# Reading an antibody interface on a DUF2795 protein

The target is a DUF2795 domain-containing protein from the Terrabacteria group, possibly just one domain of it: MIMKQMWDKETQTHLREHMRWPATGKAILEACNLMAHVPEADRTRAKQKLNPTKTYRSVDDAMADLNR

The starting binder is an antibody Fv: VH: QVQLVQSGAEVKKPGASVKVSCKASGYTSTSQNISWVRQAPGQGIEWMGWINLYPGFKNYAQKVQGRVTMTTDRSTSTAYMDLRSLRSDDTAVYYCARIRNYYDSSGDQDYYMDVWGQGTTVTVSS VL: DVVMTQSPLSLPVTLGQPASISCRSSQSLLDDNGITYLNWFQQRPGQSPRRLIYKASNRDSGVPDRFSGSGSGTDFTLKISRVEAEDVGFYYCMQSSNGHDTFGGGTKVEIK

A model of the two together, with the target as the first chain:
């Protein structure tokens, strides 16, 4: 089964513009919960793929973990 | 110029809560992040967390996780820090600050001057 | 958590002479892109803190050029080339490398 690439462009833009980087996986996951347009399947996948205690330098850094 | 104006001094008993406000005035952007720090009498500076004015992205220091809630009101450009279950060692001057760093996949850019509130003295005593 | 250690705790200085403050982190503050997440702050008596230096060595706008920062990895230095009376106060390093900010314990600069 091929997994859809995450996140959509709107989510990426919000994270780039409003998150303070570097950020923990916990902060990124909590930010995604504030964005109502994010599908529940994407929230579930992010919880599975991101490490809440790991530090991510950027949206792209986090997306590398999400999409592996 | 951007200014941060904080609410007035508070005297609290142990077990109570305090909510400090931080109003931003002047030119502000929706990407502005407000940090909260505190400084106990005669002590150094301790970071408590940060919150974005919109859409409210946040991160708390582990030491205060579970006791702190940071919120914002976009319509008034105000950030709030609510600290619960106060103890005597929470006695401090509480500062809000804009210590802004932009970081994205194209690189870091940190060209905004920092802005600090005037401080809010919170005293926790019996 | 990253621990930030400053030395000295107190630094009496003579006007017009140089001063140097050391800050050490428990882990590297340098990322893969060459960014060092180390800041220096000044707090004059009775005032809010003010950032002097970001990214280890960059002066903020309006900061006099007698202030300079250096170092990489885990060892950092703030230098004041010629101390002026207005430089009295506390100085703090702060790291922002891991999503959590950590300040050093501070250094008191005073005129002897």
């Amino acid at each position: 089964m091929i997994m859809k690439q995450m996140w959509d462009k709107e989510t990426q833009t919000h994270l780039r513009e409003h998150m303070r980087w570097p950020a923990t996986g916990k902060a990124i996951l909590e930010a995604c919960n504030l964005m109502a347009h994010v599908p529940e399947a994407d929230r579930t996948r992010a919880k599975q793929k991101l490490n809440p205690t790991k530090t991510y330098r950027s949206v792209d850094d986090a997306m590398a973990d999400l999409n592996r | 110029q951007v200014q941060l104006v904080q609410s007035g001094a508070e005297v609290k008993k142990p077990g109570a809560s305090v909510k400090v406000s931080c109003k931003a005035s002047g030119y502000t952007s929706t990407s502005q992040n407000i940090s909260w720090v505190r400084q106990a009498p005669g002590q150094g500076i301790e970071w408590m967390g940060w919150i974005n004015l919109y859409p409210g992205f946040k991160n708390y220091a582990q030491k205060v996780q579970g006791r702190v809630t940071m919120t914002t009101d976009r319509s008034t450009s105000t950030a709030y820090m609510d600290l619960r279950s106060l103890r005597s060692d929470d006695t401090a001057v509480y500062y809000c600050a804009r210590i802004r760093n932009y970081y994205d996949s194209s690189g870091d850019q940190d060209y905004y001057m920092d802005v600090w509130g005037q401080g809010t003295t919170v005293t926790v005593s019996s | 958590d990253v621990v930030m250690t400053q030395s000295p705790l107190s630094l009496p200085v003579t006007l017009g002479q140089p001063a140097s403050i050391s800050c050490r982190s428990s882990q590297s503050l340098l990322d893969d892109n060459g960014i060092t997440y180390l800041n220096w702050f000044q707090q004059r008596p009775g005032q809010s803190p003010r950032r002097l230096i970001y990214k280890a060595s960059n002066r903020d706008s309006g900061v006099p050029d007698r202030f300079s920062g250096s170092g990489s990895g885990t060892d950092f230095t703030l230098k004041i080339s010629r101390v002026e009376a207005e430089d009295v106060g506390f100085y703090y390093c702060m790291q922002s490398s891991n999503g959590h900010d950590t300040f050093g314990g501070g250094t008191k600069v005073e005129i002897k």

Binder residues are marked HC (heavy chain) or LC (light chain), and unmarked residues belong to the target. Numbering is sequential along each chain rather than following an antibody scheme. All structures and binding outcomes here come from computation, not measurement.

The site spans helical residues His14 to His18, the following loop with Arg20 and Pro22, a helical stretch from Lys26 to Leu34, and loop residues Met35, Thr55 and Arg57. Initially, CDR-H2 covers His18 and nearby hydrophobic residues, while the LC meets Arg20, Pro22, Thr55 and Arg57. Each mutant is built from and compared with the incumbent, the best design so far.

## 1. What does LC serine 96 to proline do?

The mutant is predicted to bind worse, so the starting design stays. In CDR-L3, serine grazes Pro22, whereas proline grazes Arg20. The pose shifts, adding HC contacts with His14, Glu17 and His18 but separating HC Asn59 from Ala27 and LC Asn98 from Thr55. Proline's rigid backbone may reshape the loop.

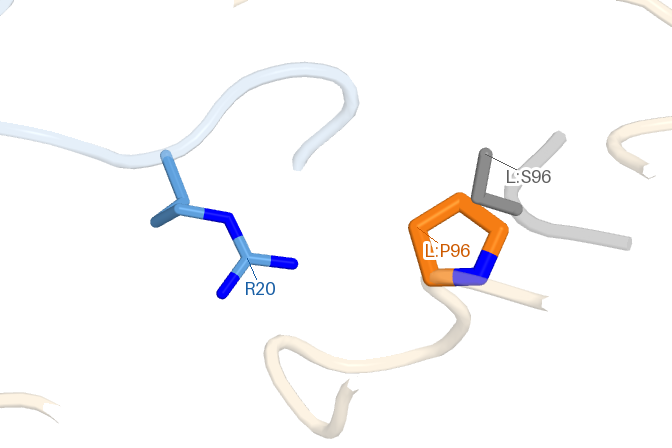
LC serine 96 to proline beside Arg20, with the old side chain gray, the new one orange and target residues blue. These views use one predicted model apiece and draw its polar contacts as dashes; the text counts only contacts that most of the models share.

## 2. What about HC tyrosine 54 to glutamine, phenylalanine 57 to tryptophan and tyrosine 103 to histidine?

Predicted affinity decreases sharply, and the mutant is dropped. In the incumbent, HC Tyr54 hydrogen-bonds through its backbone to His18, HC Phe57 fills a largely hydrophobic patch including Leu15, Met19 and Leu34, and HC Tyr103 has no lasting contact. The mutant cannot be reliably placed on the target. Tryptophan may be too bulky, but the replacements cannot be judged separately.

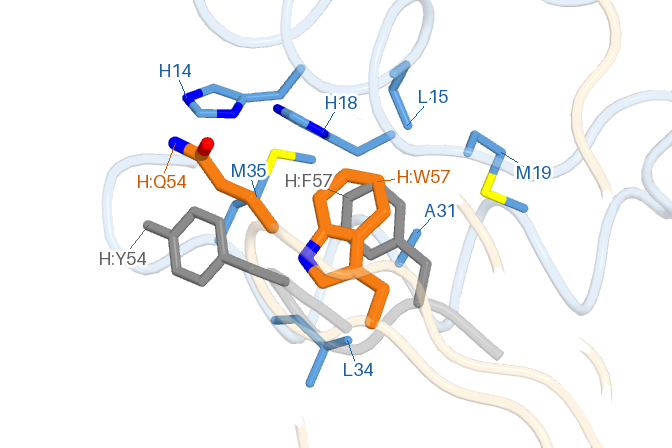
HC phenylalanine 57 to tryptophan and tyrosine 54 to glutamine, with His14, His18, Met19 and Leu34.

## 3. How do HC threonine 30 to asparagine and isoleucine 99 to aspartate fare?

Computed binding goes up, making this the incumbent. In CDR-H1, position 30 goes from brushing His18 to hydrogen-bonding it through the backbone. In CDR-H3, aspartate replaces an unengaged isoleucine and forms a salt bridge with Arg20. HC Tyr112 also settles against Arg20 and hydrogen-bonds to the Trp21 backbone. Charge pairing plausibly helps, though the replacements share the credit.

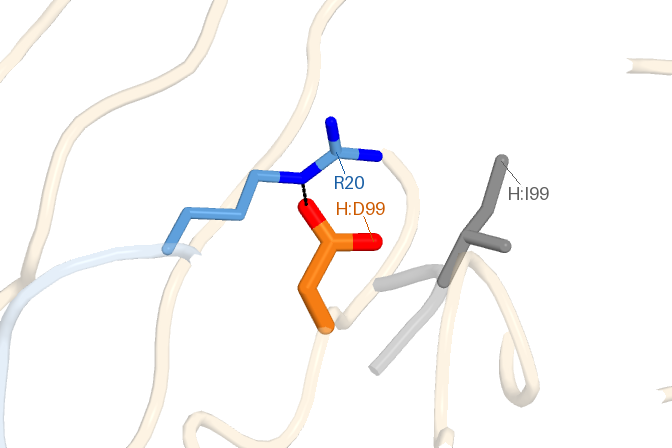
HC isoleucine 99 to aspartate, with Arg20.

## 4. What follows from HC asparagine 33 to serine, LC aspartate 32 to glutamate and LC serine 96 to threonine?

This mutant is predicted to bind better and becomes the incumbent. LC Asp32 in CDR-L1 only skims Arg57, while the longer glutamate rests against it and forms a salt bridge. HC position 33 stays marginal near His18 and Arg20, as does LC position 96 near Pro22. Glutamate's reach is a likely, though unisolated, explanation.

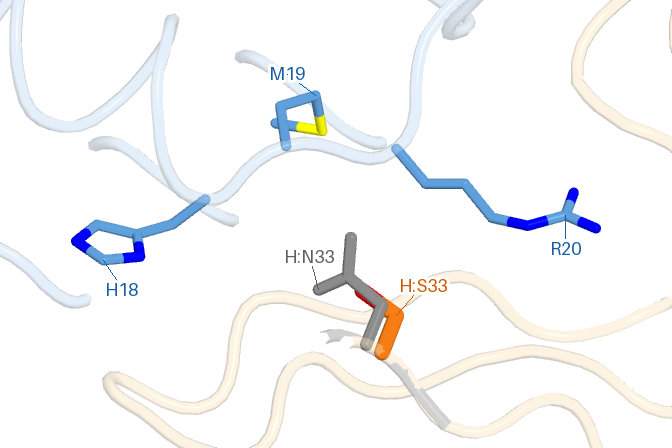
HC asparagine 33 to serine, with His18, Met19 and Arg20.

## 5. What about HC tyrosine 54 to serine, HC phenylalanine 57 to tyrosine and LC aspartate 31 to tyrosine?

Predicted affinity decreases, and the incumbent stays. HC Ser54 keeps the backbone bond to His18, and LC Tyr31 lies against Arg57 as aspartate did. HC Tyr57 gains a hydrogen bond to His14 but loses Leu15, Met19 and Met35. Its hydroxyl may draw the ring away from these nonpolar residues.

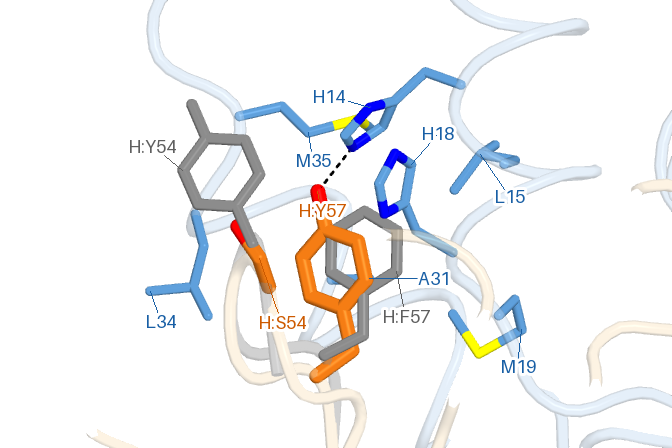
HC phenylalanine 57 to tyrosine and tyrosine 54 to serine, with His14, Leu15, His18, Met19 and Met35.

## 6. How do HC aspartate 99 to alanine and LC tyrosine 37 to tryptophan compare?

Computed binding goes down steeply, so neither is kept. Alanine cannot make the salt bridge to Arg20, and tryptophan loses tyrosine's contact with Pro22. HC Tyr111 moves against Arg20, but hydrogen bonds from HC Ser35 to Arg20 and HC Gln65 to Lys26 disappear. Either replacement could be responsible.

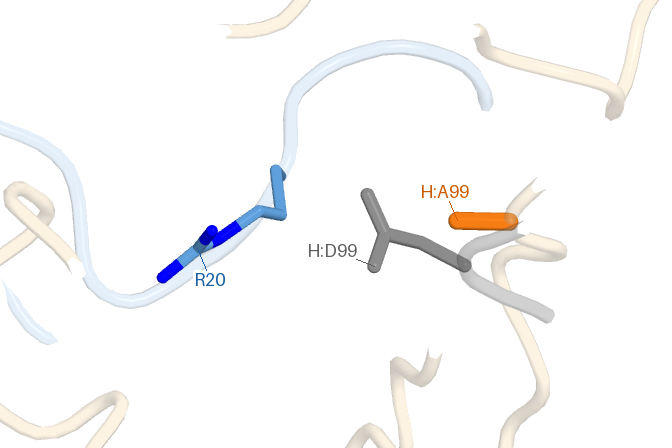
HC aspartate 99 to alanine, with Arg20.

## 7. What does LC tyrosine 37 to histidine do?

The replacement is predicted to be damaging and is discarded. Tyrosine in CDR-L1 rests on Pro22, a common aromatic–proline pairing, whereas histidine holds no stable contact. Since tryptophan also lost this contact, the fit probably depends on ring shape and not merely on aromaticity.

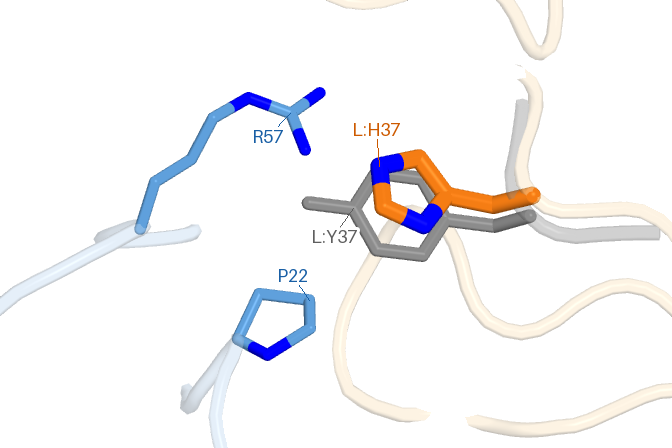
LC tyrosine 37 to histidine, with Pro22 and Arg57.

## 8. What happens with LC asparagine 98 to aspartate?

It is predicted to be tolerated, with binding about level, and the incumbent stays. Both residues hydrogen-bond to Thr55 through their backbone, which probably explains why this similarly sized side chain matters little.

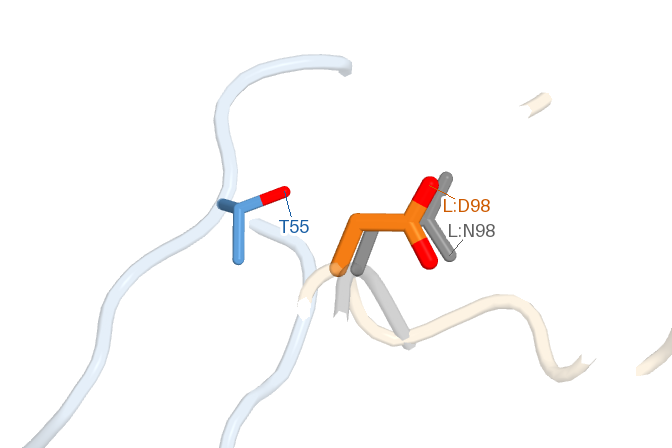
LC asparagine 98 to aspartate, with Thr55.

## 9. What about HC asparagine 101 to leucine and LC glycine 99 to alanine?

The mutant is predicted to bind far worse and is dropped. The old residues only brush Glu17 and Pro22, respectively, while leucine leans on His18 and alanine on Ala23. However, HC Tyr112 loses Arg20 and Trp21, and HC Asn52 stops resting against His18. Added bulk may displace more valuable contacts.

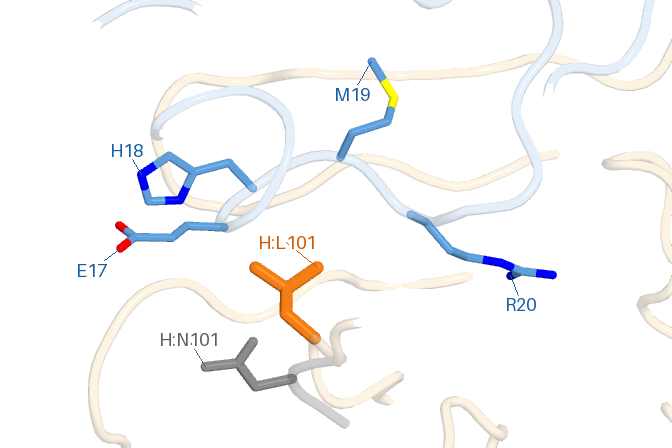
HC asparagine 101 to leucine, with Glu17, His18, Met19 and Arg20.

## 10. What comes of HC aspartate 99 to glutamate and LC glycine 99 to isoleucine?

Predicted affinity decreases greatly, leaving the incumbent in place. No dependable pose emerges, so the fate of the Arg20 salt bridge is unknown. Glutamate preserves charge but adds length, and isoleucine adds bulk near Pro22. Both mutants lacking LC Gly99 fare badly, suggesting a need for its smallness or flexibility, though each carries another replacement.

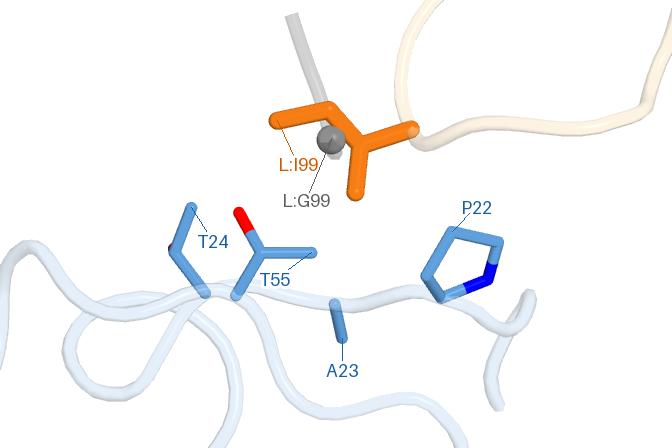
LC glycine 99 to isoleucine, with Pro22, Ala23, Thr24 and Thr55.

## 11. How do HC tyrosine 111 to isoleucine, LC glutamate 32 to tryptophan and LC aspartate 101 to glutamate fare?

Computed binding goes down markedly, and none is kept. LC Trp32 still touches Arg57 but forfeits the salt bridge, a possible cause. LC Glu101 retains the bridge to Arg20 and lies against it, while neither residue at HC position 111 engages the target steadily.

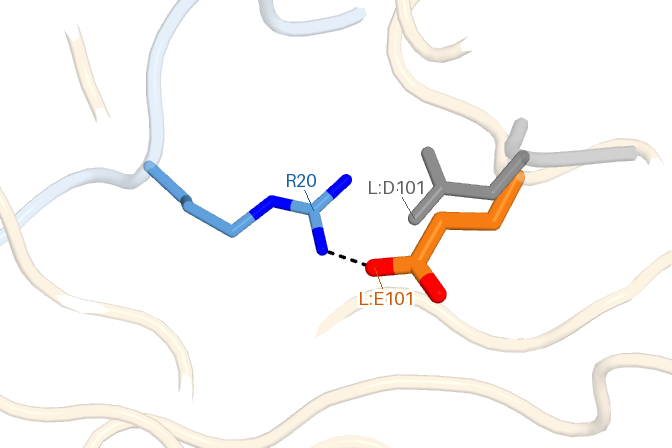
LC aspartate 101 to glutamate, with Arg20.

## 12. What does LC aspartate 31 to glutamate do?

It is predicted to be severely damaging, so aspartate stays. Simple contact with Arg57 becomes a salt bridge, and HC Tyr102 meets Arg20. Yet HC Ser35 loses its bond to Arg20, HC Gln65 its bond to Lys26, and HC Asn52 its packing with His18. The longer side chain may gain its bridge by unsettling the HC.

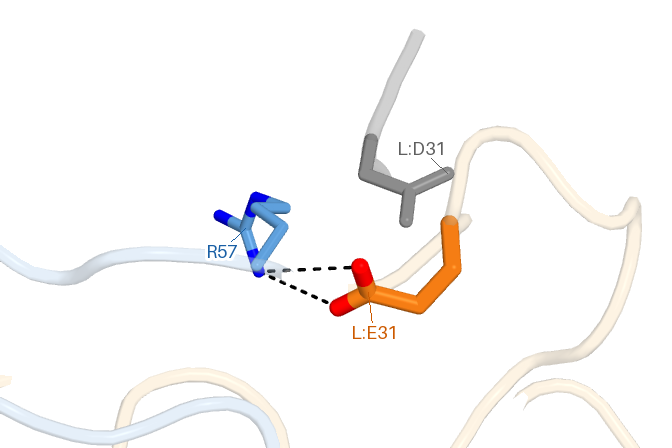
LC aspartate 31 to glutamate, with Arg57.

## 13. What about HC serine 31 to aspartate, HC tyrosine 103 to phenylalanine and LC aspartate 101 to asparagine?

This mutant is predicted to bind much worse and is set aside. HC position 31 loses its hydrogen bond to the Glu17 backbone, and HC position 103 its light touch on Arg16. Neutral LC Asn101 offers Arg20 only a hydrogen bond in place of a salt bridge, and HC Ser35 also releases Arg20. New backbone bonds involving Glu17 and Arg20 apparently cannot compensate.

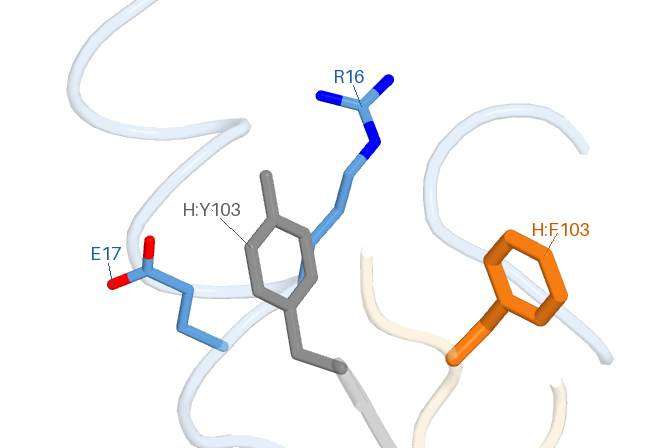
HC tyrosine 103 to phenylalanine, with Arg16 and Glu17.

## 14. What follows from LC asparagine 98 to arginine and aspartate 101 to asparagine?

Predicted affinity decreases substantially, and the incumbent remains. LC Arg98 loses the backbone bond to Thr55, merely grazing it and Thr24. Again, LC Asn101 trades the salt bridge for a hydrogen bond, and HC Ser35 lets go of Arg20. The repetition suggests that this negative charge matters, although its removal is never tested alone.

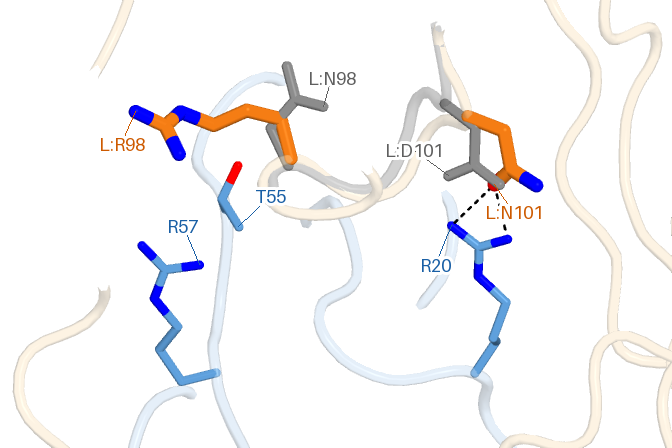
LC asparagine 98 to arginine and aspartate 101 to asparagine, with Arg20, Thr55 and Arg57.

## 15. What happens with HC proline 55 to methionine?

The replacement is predicted to be advantageous and joins the incumbent. Proline in CDR-H2 contacts His18, while the long, flexible methionine reaches His14 as well. HC Asn30 and HC Tyr54 now nestle against His18, though the latter loses its backbone bond. Fuller coverage of the helix probably explains the gain.

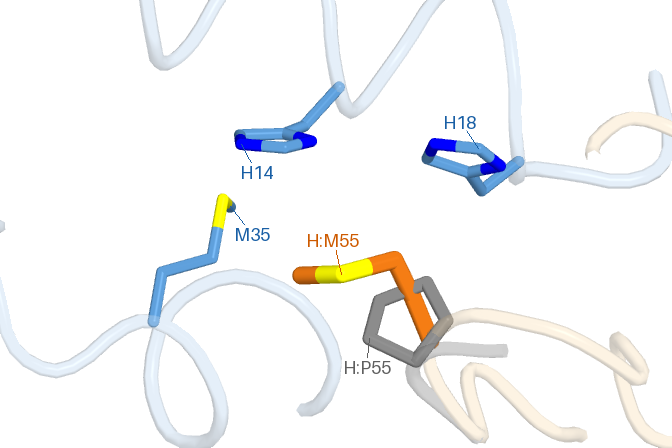
HC proline 55 to methionine, with His14, His18 and Met35.

## 16. What does HC tyrosine 54 to phenylalanine do?

Computed binding is essentially unchanged, and tyrosine stays. Either ring rests on His18, so the hydroxyl seems dispensable. A new hydrogen bond from HC Asn101 to the Arg16 backbone brings no evident benefit.

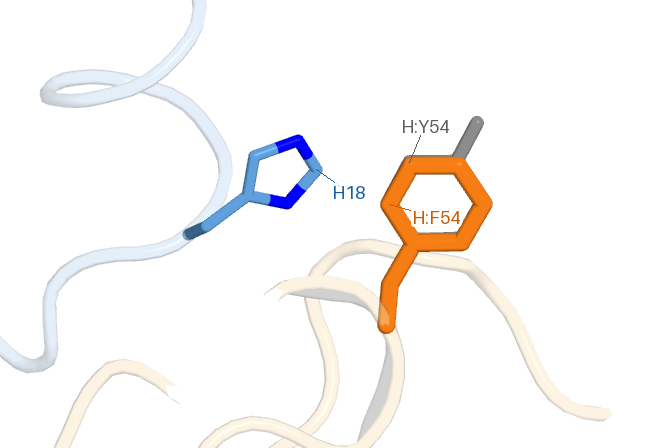
HC tyrosine 54 to phenylalanine, with His18.

## 17. How do HC phenylalanine 57 to tyrosine and LC tyrosine 37 to valine fare?

The mutant is predicted to bind far worse and is not kept. HC Tyr57 again hydrogen-bonds to His14 while losing Leu15 and Met35. LC Val37 loses Pro22, as the other replacements there did. Both losses of packing may contribute.

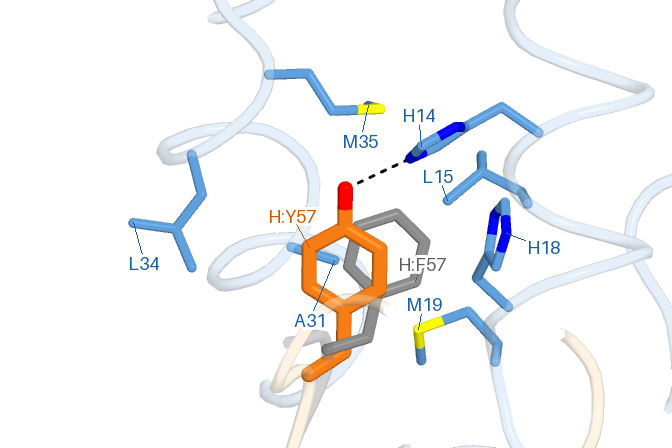
HC phenylalanine 57 to tyrosine, with His14, Leu15, Leu34 and Met35.

## What this target wants

The best design is mutant 15, predicted to bind far better than the start, with a confidently modelled interface. It carries the replacements HC Asn30, Ser33, Met55 and Asp99, and LC Glu32 and Thr96.

Its sequence is: VH: QVQLVQSGAEVKKPGASVKVSCKASGYTSNSQSISWVRQAPGQGIEWMGWINLYMGFKNYAQKVQGRVTMTTDRSTSTAYMDLRSLRSDDTAVYYCARDRNYYDSSGDQDYYMDVWGQGTTVTVSS VL: DVVMTQSPLSLPVTLGQPASISCRSSQSLLDENGITYLNWFQQRPGQSPRRLIYKASNRDSGVPDRFSGSGSGTDFTLKISRVEAEDVGFYYCMQTSNGHDTFGGGTKVEIK

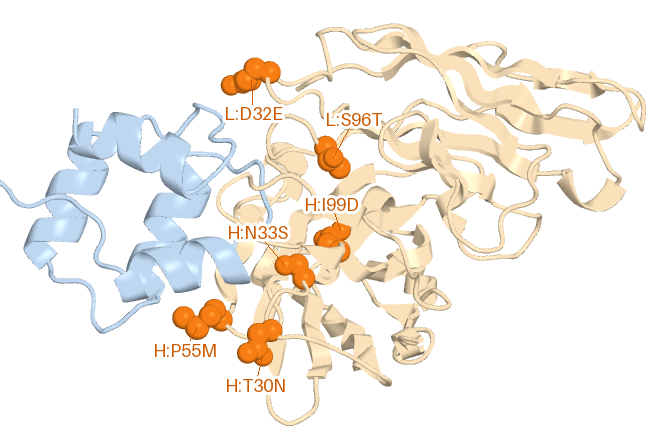
The final complex, with the target pale blue, the binder pale orange and side chains that differ from the start as orange spheres.

The predictions favor surrounding Arg20 with acidic HC Asp99 and LC Asp101, supported by HC Ser35, HC Trp50 and HC Tyr112, and meeting Arg57 with LC Glu32. Along the His14–His18 helix, they favor methionine at HC position 55 and accept tyrosine or phenylalanine at HC position 54. Phenylalanine at HC position 57 suits the neighboring hydrophobic patch, and tyrosine at LC position 37 suits Pro22. LC position 98 accepts asparagine or aspartate for its backbone bond to Thr55.

They disfavor proline at LC position 96, glutamate at LC position 31 and histidine at LC position 37. On evidence from combined replacements, they also discourage neutralizing the acids around Arg20, enlarging LC Gly99 or altering HC Phe57. A new contact is favored only when the rest of the interface can accommodate it.